Side-chain swaps in a minibinder against the ascorbate-specific PTS system EIIA component

The target was the ascorbate-specific PTS system EIIA component from Bacillaceae.

Target sequence: MLDQILNTQLIQFKDQLNTWEEAIQLAAAPLIEKDSIEQTYVDKIISNTKELGPYYVLGPNIALPHARPEFGVKQMGLSFLVMKEPVWFSDKDHHKVQLIIVLAAVDNQSHLEALSELAAVLGEELNVKQLIHSKSKDDFLEQLFSFIQ

Starting binder sequence: SEEEEIEKLADEIIEVLKEWAPEPGVMKIIFKAFRIIKKGRKKKNLKKLLEDVKEELEEIIKKLQ

Computed backbone of the complex, before any changes:
């Protein structure tokens, strides 16, 4: 699945961002540009985070922002933002993040399939470190696909 | 067999995960479940791990309802 929806235009590198809201907005921008999601989807992710806390932070380095598809998902998509310096999603140390993966799935099956493939990759701490330290967008994509195999 | 029981239990967990997948409170248990299902095949206690995941998932769903 992931090999069909990914290209280098969905991958961004930044040195540093000021806030987690800014980071989510930037990470989602390629999906808005492709018309895969509406701004309302991003707004819902941010409002859910404020209401429920950062439920999508998987560890000190990884976040998978998402919301229910009726809030503005038009097409299946993933986007990636790698930050050299972490952004904190709360005061807690385990809520610092260097890799943001915005997940947009049109239905429950697609959502689960994307998470299944990402779990195989992101469950290995070494893989995450290698992705964060990628040399280029092409390098990031090649590494990601090699880890999925 | 124990292998058939494990496979059936994993299938049951996956069906529930599919129903609840986009809910904000379910992300971490989905990730945990797939790590166990995909990485835990060689573990002696795989059945116990999947049973614990199922119980945790049921508790999360109760809170969402």
């Amino acid at each position: 699945m992931l090999d069909q929806i990914l290209n280098t235009q969905l991958i961004q590198f930044k040195d540093q961002l000021n806030t987690w809201e800014e980071a989510i907005q930037l990470a989602a921008a390629p999906l808005i540009e492709k018309d895969s999601i509406e701004q309302t989807y991003v707004d819902k992710i941010i409002s859910n985070t404020k209401e429920l806390g950062p439920y999508y932070v998987l560890g000190p380095n990884i976040a998978l922002p998402h919301a229910r598809p009726e809030f503005g998902v038009k097409q299946m998509g993933l986007s990636f933002l790698v930050m050299k310096e972490p952004v904190w999603f709360s005061d807690k140390d385990h809520h610092k993040v260097q890799l943001i993966i915005v997940l947009a799935a049109v239905d429950n099956q697609s959502h689960l399939e994307a998470l299944s493939e990402l779990a195989a990759v992101l469950g290995e701490e070494l893989n995450v470190k290698q992705l964060i330290h990628s040399k280029s967008k092409d390098d990031f994509l090649e590494q990601l696909f090699s880890f999925i195999q | 067999s124990e292998e058939e029981e494990i496979e059936k239990l994993a299938d049951e967990i996956i069906e529930v995960l599919k129903e609840w997948a986009p809910e904000p409170g379910v992300m971490k248990i989905i990730f945990k479940a797939f790590r166990i299902i995909k990485k835990g095949r060689k573990k002696k206690n795989l059945k116990k791990l999947l049973e614990d995941v199922k119980e945790e998932l049921e508790e999360i769903i109760k809170k969402l309802q």

All structures were modelled, and the effect of each swap on binding was computed rather than measured.

(1) Lys28Arg, in the binder's second helix, scored level with the starting design, which remained the incumbent. Lysine had only grazed target Tyr55, Val57 and Leu58, whereas arginine hydrogen-bonded to the Val57 backbone. Binder Lys18 meanwhile lost its packing against target Asn108, and the new bond brought no net gain.

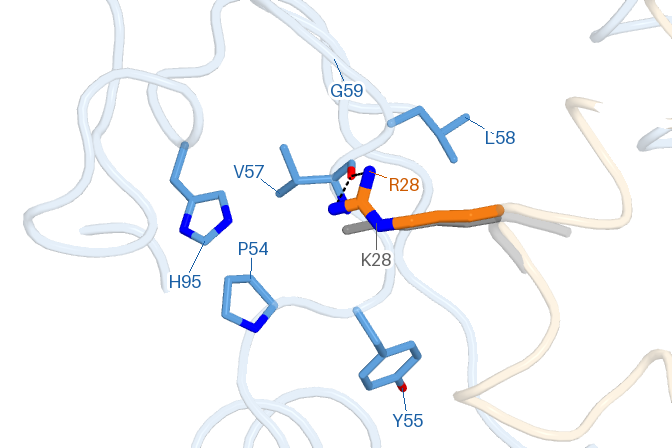
Lys28Arg near target Tyr55, Val57 and Leu58, with the old side chain in gray, the new one in orange and target residues in blue. The close-ups each come from a single predicted structure, whose polar contacts are dashed; the discussion ignores those that don't recur across predictions.

(2) Leu17Lys, in the first helix, ranked far worse than the incumbent. Leucine had rested against target Leu112, and the variant could not be placed reliably on the target. Putting a charge into this hydrophobic contact was the likely cause.

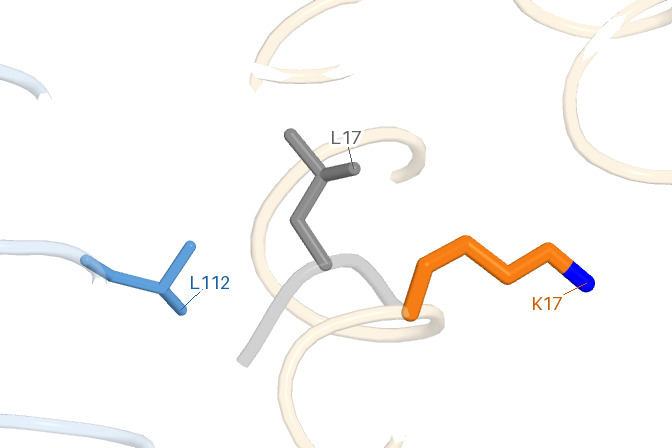
Leu17Lys beside target Leu112.

(3) Ile30Arg, in the second helix, was predicted to bind worse. Isoleucine had lain against Leu112 and Leu115 on a target helix, while the arginine design had no dependable binding geometry. These leucines probably offered nothing to compensate a guanidinium group for leaving water.

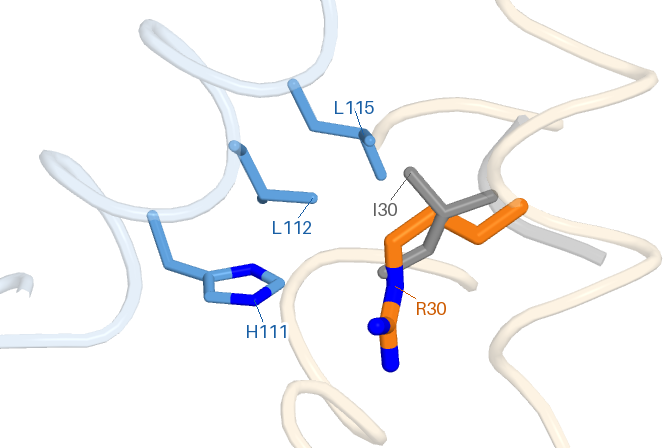
Ile30Arg with target His111, Leu112 and Leu115.

(4) Lys18Arg, Pro22Lys, Glu23Ile and Phe31Leu together scored far below the incumbent. Binder Lys18 had hydrogen-bonded to target Asn108 and Gln109. In the binder's loop, Pro22 had touched target Arg68, Pro69 and Asn108, and Glu23 had formed a salt bridge with Arg68. Binder Phe31 had covered a broad hydrophobic patch. The new complex was too uncertain to interpret, and no single swap could be blamed.

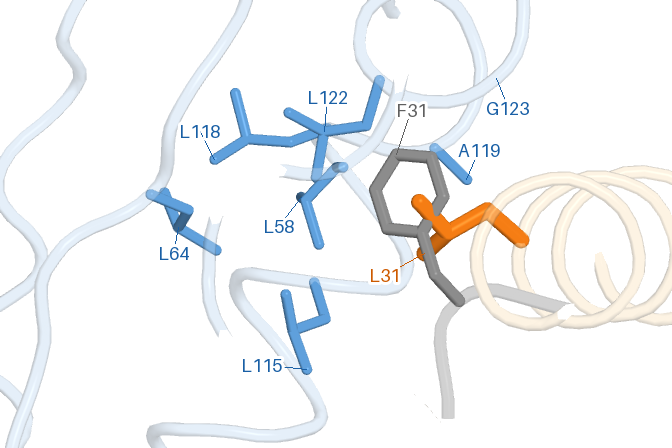
Phe31Leu among target Leu58, Leu64, Leu118, Ala119 and Leu122.

(5) Phe31Gln was predicted to destabilize the complex. The ring, projecting from the second helix, had been surrounded by target Leu58, Leu64, Leu118, Ala119 and Leu122. No trustworthy arrangement emerged with glutamine, whose smaller, polar side chain presumably suited this greasy patch poorly.

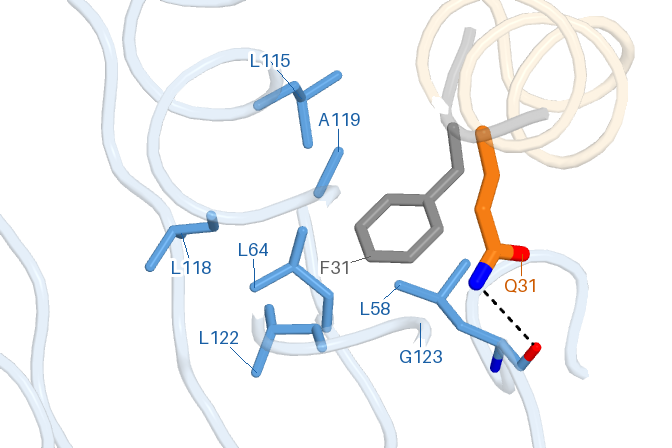
Phe31Gln among target Leu58, Leu64, Leu118, Ala119 and Leu122.

(6) A design combining Ile14Glu, Met27Ile, Ile30Trp and Lys38Gln ranked worse. Binder Ile14 had skimmed target Leu112, Met27 and Ile30 had both met target Leu115, and Lys38 had hydrogen-bonded to target Ser116. The variant's placement was unresolved. A charge at position 14 or crowding at position 30 might have contributed, but the effects could not be separated.

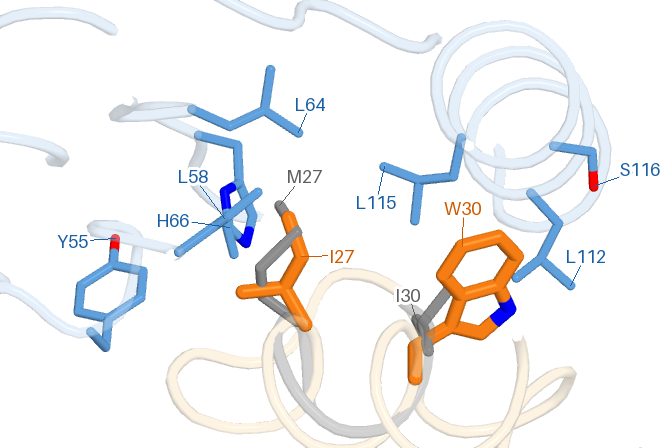
Met27Ile and Ile30Trp near target Leu58, Leu64, His66, Leu112 and Leu115.

(7) Met27Thr, in the second helix, scored above the incumbent and replaced it. Methionine had spread across target Tyr56, Leu58, Leu64, His66 and Leu115. Threonine kept only His66, but hydrogen-bonded to it, suggesting that a well-placed hydroxyl could outweigh wider nonpolar contact here. Elsewhere, binder Lys38 and Lys39 settled against target Ala120 and Glu124, respectively, while Lys38 lost its bond to the target Ser116 backbone and Phe31 drew away from target Leu118.

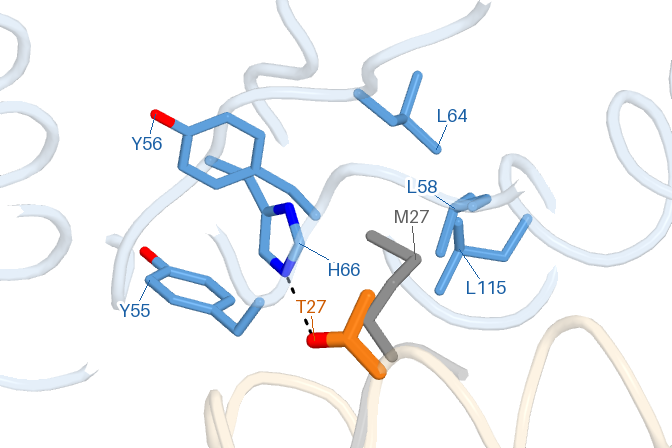
Met27Thr with target Tyr56, Leu58, Leu64, His66 and Leu115.

(8) With Ile14Gly, Glu23Asn, Pro24Phe and Lys38Glu, the binder was predicted to bind far worse. The swaps removed the Glu23 charge that had paired with target Arg68, replaced the proline lying against target Leu52 and Tyr55, and reversed the charge beside target Ser116 and Ala120. Glycine may also have loosened the first helix. No credible complex was obtained to distinguish these possibilities.

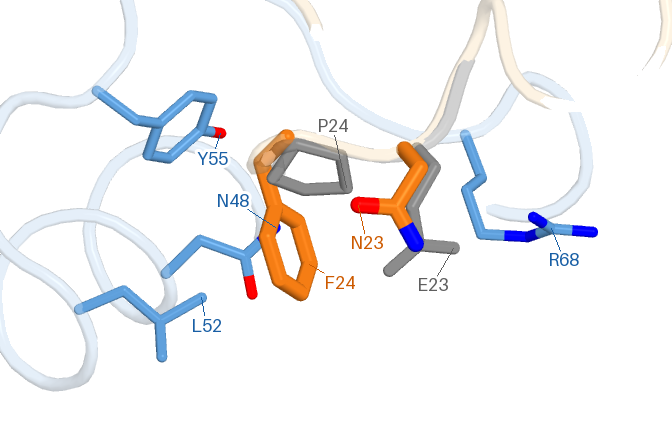
Pro24Phe and Glu23Asn near target Leu52, Tyr55 and Arg68.

(9) Ile14Trp alone ranked far worse. This first-helix isoleucine had made only marginal contact with target Leu112, yet the tryptophan design could not be docked with any certainty. So slight a contact did not explain the loss; the bulky indole may have disturbed the binder's own packing.

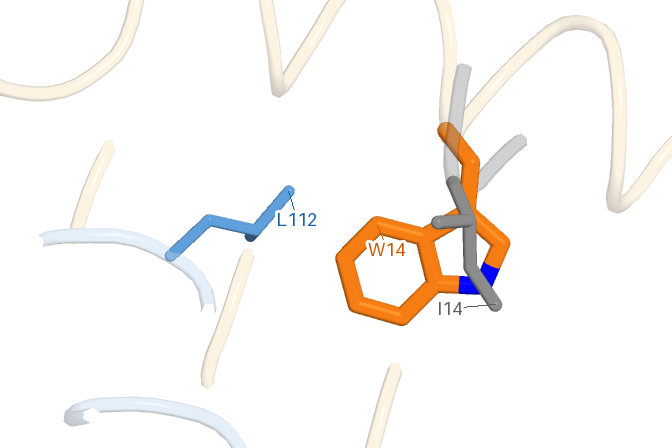
Ile14Trp beside target Leu112.

(10) Glu19Thr, in the first helix, left the ranking essentially unchanged and was not retained. Both residues hydrogen-bonded to target Asn108 through their main chain, which probably made the side chain unimportant. Binder Lys38 also picked up a hydrogen bond to target Ser116, without evident benefit.

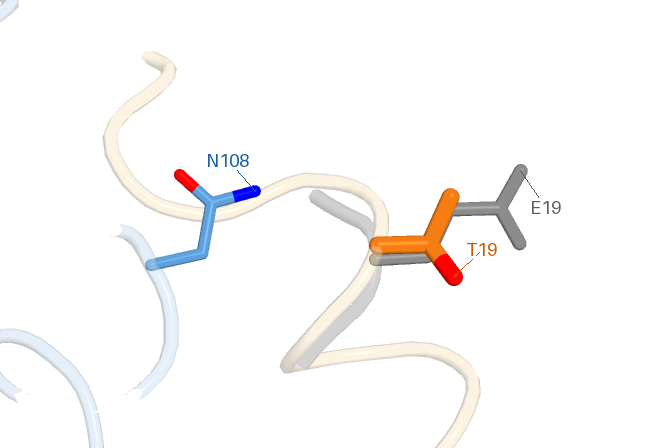
Glu19Thr beside target Asn108.

(11) Leu17Tyr, Glu23Asp, Phe31Val and Arg41Leu jointly scored far below the incumbent. They enlarged the residue facing target Leu112, shortened the acid paired with target Arg68, shrank the side chain on target Leu58, Ala119 and Leu122, and altered a loop residue with no lasting target contact. The binding mode became uncertain. Poorer filling at position 31 would agree with design 5, but was not isolated here.

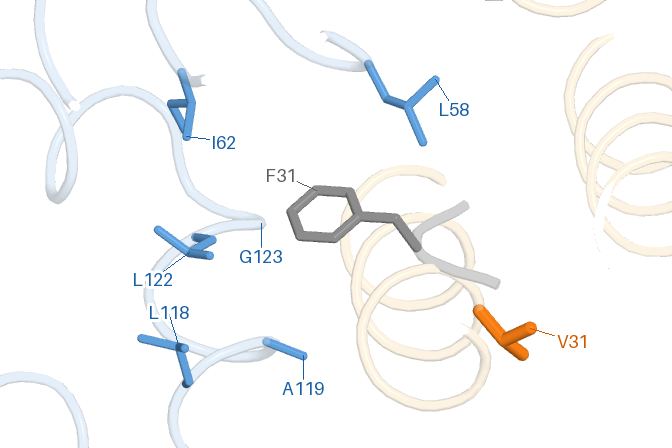
Phe31Val near target Leu58, Ile62, Ala119 and Leu122.

(12) Arg41Glu ranked about even with the incumbent, which was kept. Neither side chain at this binder loop position engaged the target consistently, which probably explained why even a charge reversal was tolerated.

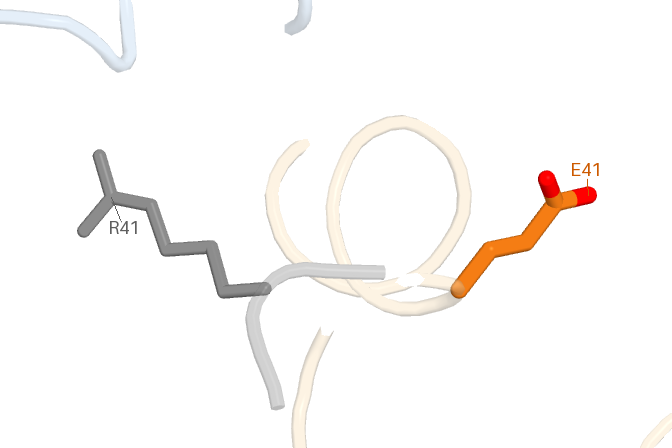
Arg41Glu, with the old binder laid onto the new pose and no target residue close enough to be drawn.

(13) Pro22Phe, in the loop between the first two helices, was predicted to bind far better and became the incumbent. Proline had by then touched only target Arg68 and Asn108; phenylalanine also reached Pro69, Asp107 and His111. A broad, flat ring can lie against proline, histidine and the flanks of polar side chains, and it appeared to fill this site more completely. Binder Thr27 gained contact with target Tyr55, and Lys38 hydrogen-bonded to target Ser116. The improvement came despite loss of the salt bridge from binder Glu23 to Arg68 and of binder Ala21's packing against His111.

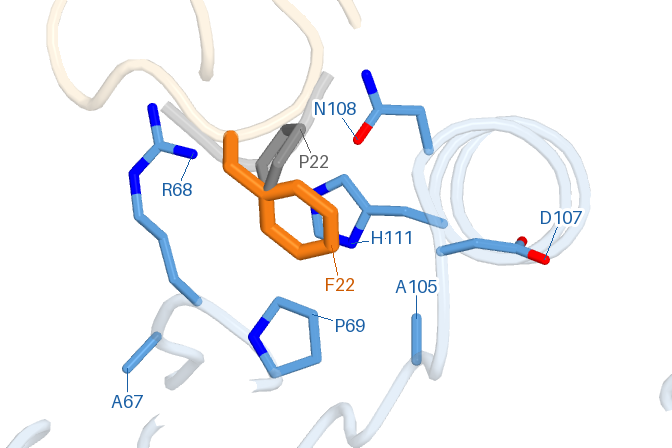
Pro22Phe with target Arg68, Pro69, Asp107, Asn108 and His111.

(14) Phe22Ala ranked far worse than the incumbent. Of the ring's target partners, alanine retained only Arg68, and binder Thr27 and Lys38 lost the contacts gained in design 13. Binder Glu23 recovered its salt bridge with Arg68, but this apparently could not make up for the vacated site.

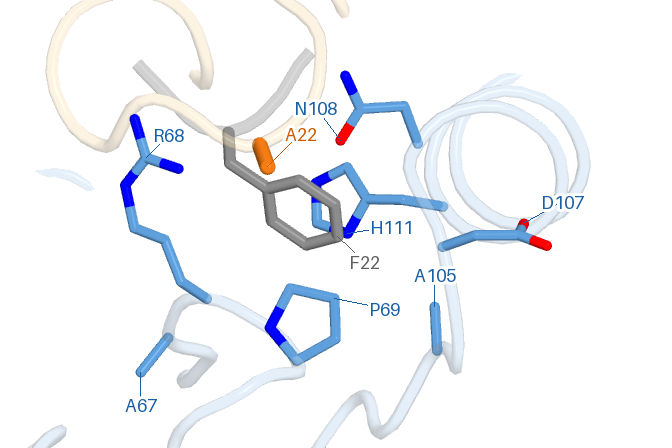
Phe22Ala with target Arg68, Pro69, Asp107, Asn108 and His111.

(15) The combination of Phe22Gly, Thr27Val, Lys28Val and Ile30Ser was predicted to destabilize the complex greatly. Gly22 merely brushed the ring's former site. Val27 touched target Tyr56, Leu58, His66 and Leu115, but not Tyr55, and had no hydroxyl to offer. Val28 loosened the contact with target Leu58, and Ser30 left target Leu112 and scarcely reached Leu115. Given design 14, removing the ring may have sufficed, although the other swaps could have added to the loss.

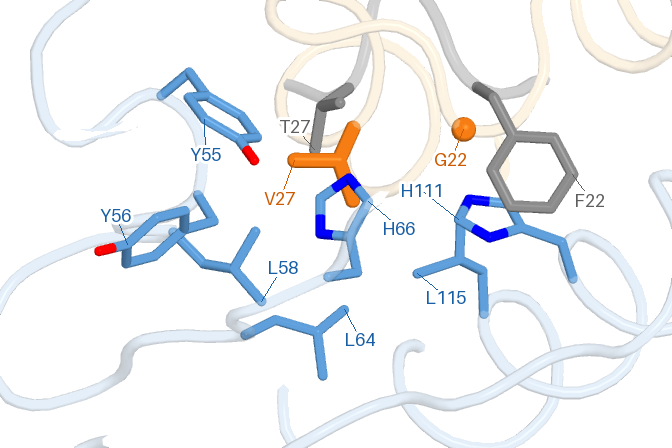
Phe22Gly and Thr27Val near target Tyr55, Tyr56, Leu58, His66, His111 and Leu115.

(16) Phe22Leu scored far below the incumbent. Leucine held on to target Pro69, Asn108 and His111 but missed Arg68 and Asp107, and binder Thr27 again parted from target Tyr55. Hydrophobicity alone therefore seemed insufficient, with the reach and flatness of the ring likely to matter.

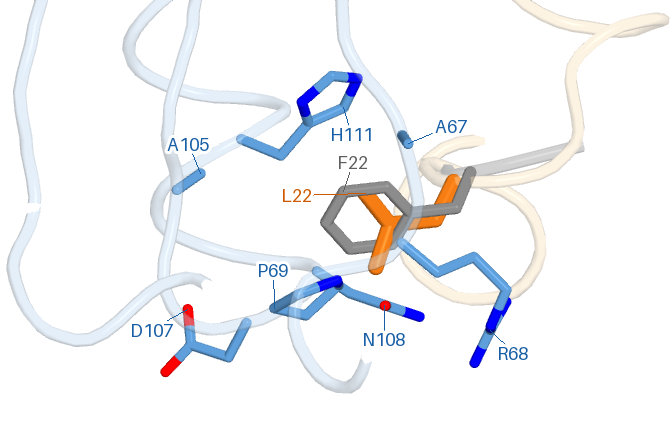
Phe22Leu with target Arg68, Pro69, Asp107, Asn108 and His111.

(17) Gly25Ser, Lys38His, Leu46Tyr and Ile61Val together ranked better, and all were carried into a new incumbent. Only position 38, in the second helix, made sustained contact with the target. Like lysine, histidine hydrogen-bonded to target Ser116 and lay against Ala120, but it also bonded to the Ser116 backbone. Binder Phe31 additionally reached target Gly123. The extra bond might have helped, as might effects on the binder's fold from Ser25 in the second helix or Tyr46 and Val61 in the third; none was tested alone.

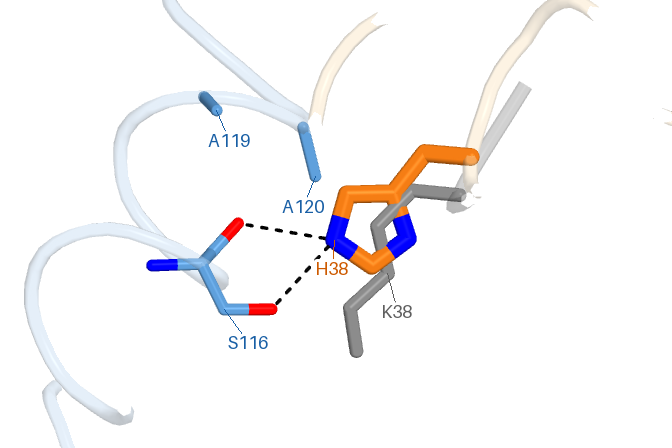
Lys38His with target Ser116, Ala119 and Ala120.

(18) Phe22Asp was predicted to bind far worse and was discarded. Aspartate formed a salt bridge with target Arg68 and still touched Asn108, but gave up Pro69, Asp107 and His111. Binder Thr27 and Phe31 also lost target Tyr55 and Leu64, respectively. As in design 14, pairing a charge with Arg68 seemed a poor substitute for covering the site.

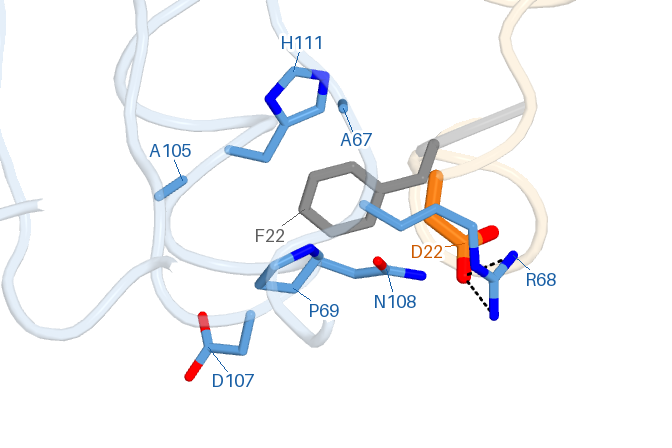
Phe22Asp with target Arg68, Pro69, Asp107, Asn108 and His111.

Design 17 was the best overall, carrying Pro22Phe, Gly25Ser, Met27Thr, Lys38His, Leu46Tyr and Ile61Val. It ranked far better than the starting design, and its interface was modelled with confidence.

Final binder sequence: SEEEEIEKLADEIIEVLKEWAFEPSVTKIIFKAFRIIHKGRKKKNYKKLLEDVKEELEEIVKKLQ

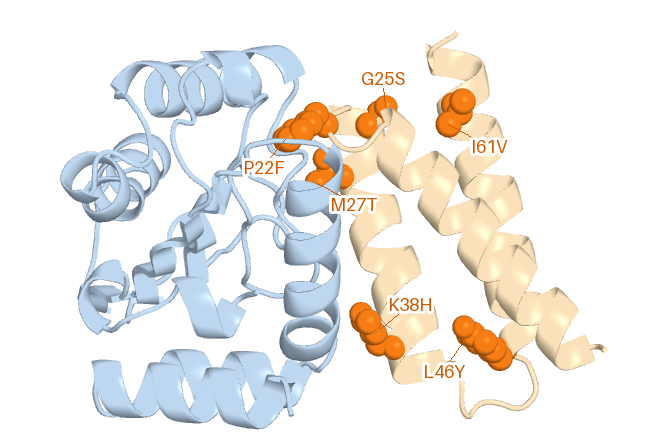
The whole final complex, with the target in pale blue, the binder in pale orange and side chains that differ from the start as orange spheres.

The predictions favored an aromatic ring at binder position 22, spanning target Arg68, Pro69, Asp107, Asn108 and His111; proline, alanine, leucine and aspartate all ranked far worse than phenylalanine there. They also favored a hydrophobic center, with binder Leu17, Ile30 and Phe34 around target Leu112 and Phe31 on the patch formed by target Leu58, Ile62, Leu64, Ala119 and Leu122. At position 27, small, polar threonine beside target His66 was preferred to methionine, although its hydrogen bond was not evident in the final model. Around this center, the best design placed hydrogen bonds from binder Lys18 to target Asn108 and Gln109 and from His38 to target Ser116, with binder Pro24 against target Leu52 and Tyr55, though none of these positions was varied alone.

The predictions argued against a positive charge at position 17 or 30, a polar amide at 31, a bulky indole at 14, and giving up the ring at 22 for a salt bridge to target Arg68. The single swaps tried at positions 19, 28 and 41 made little predicted difference.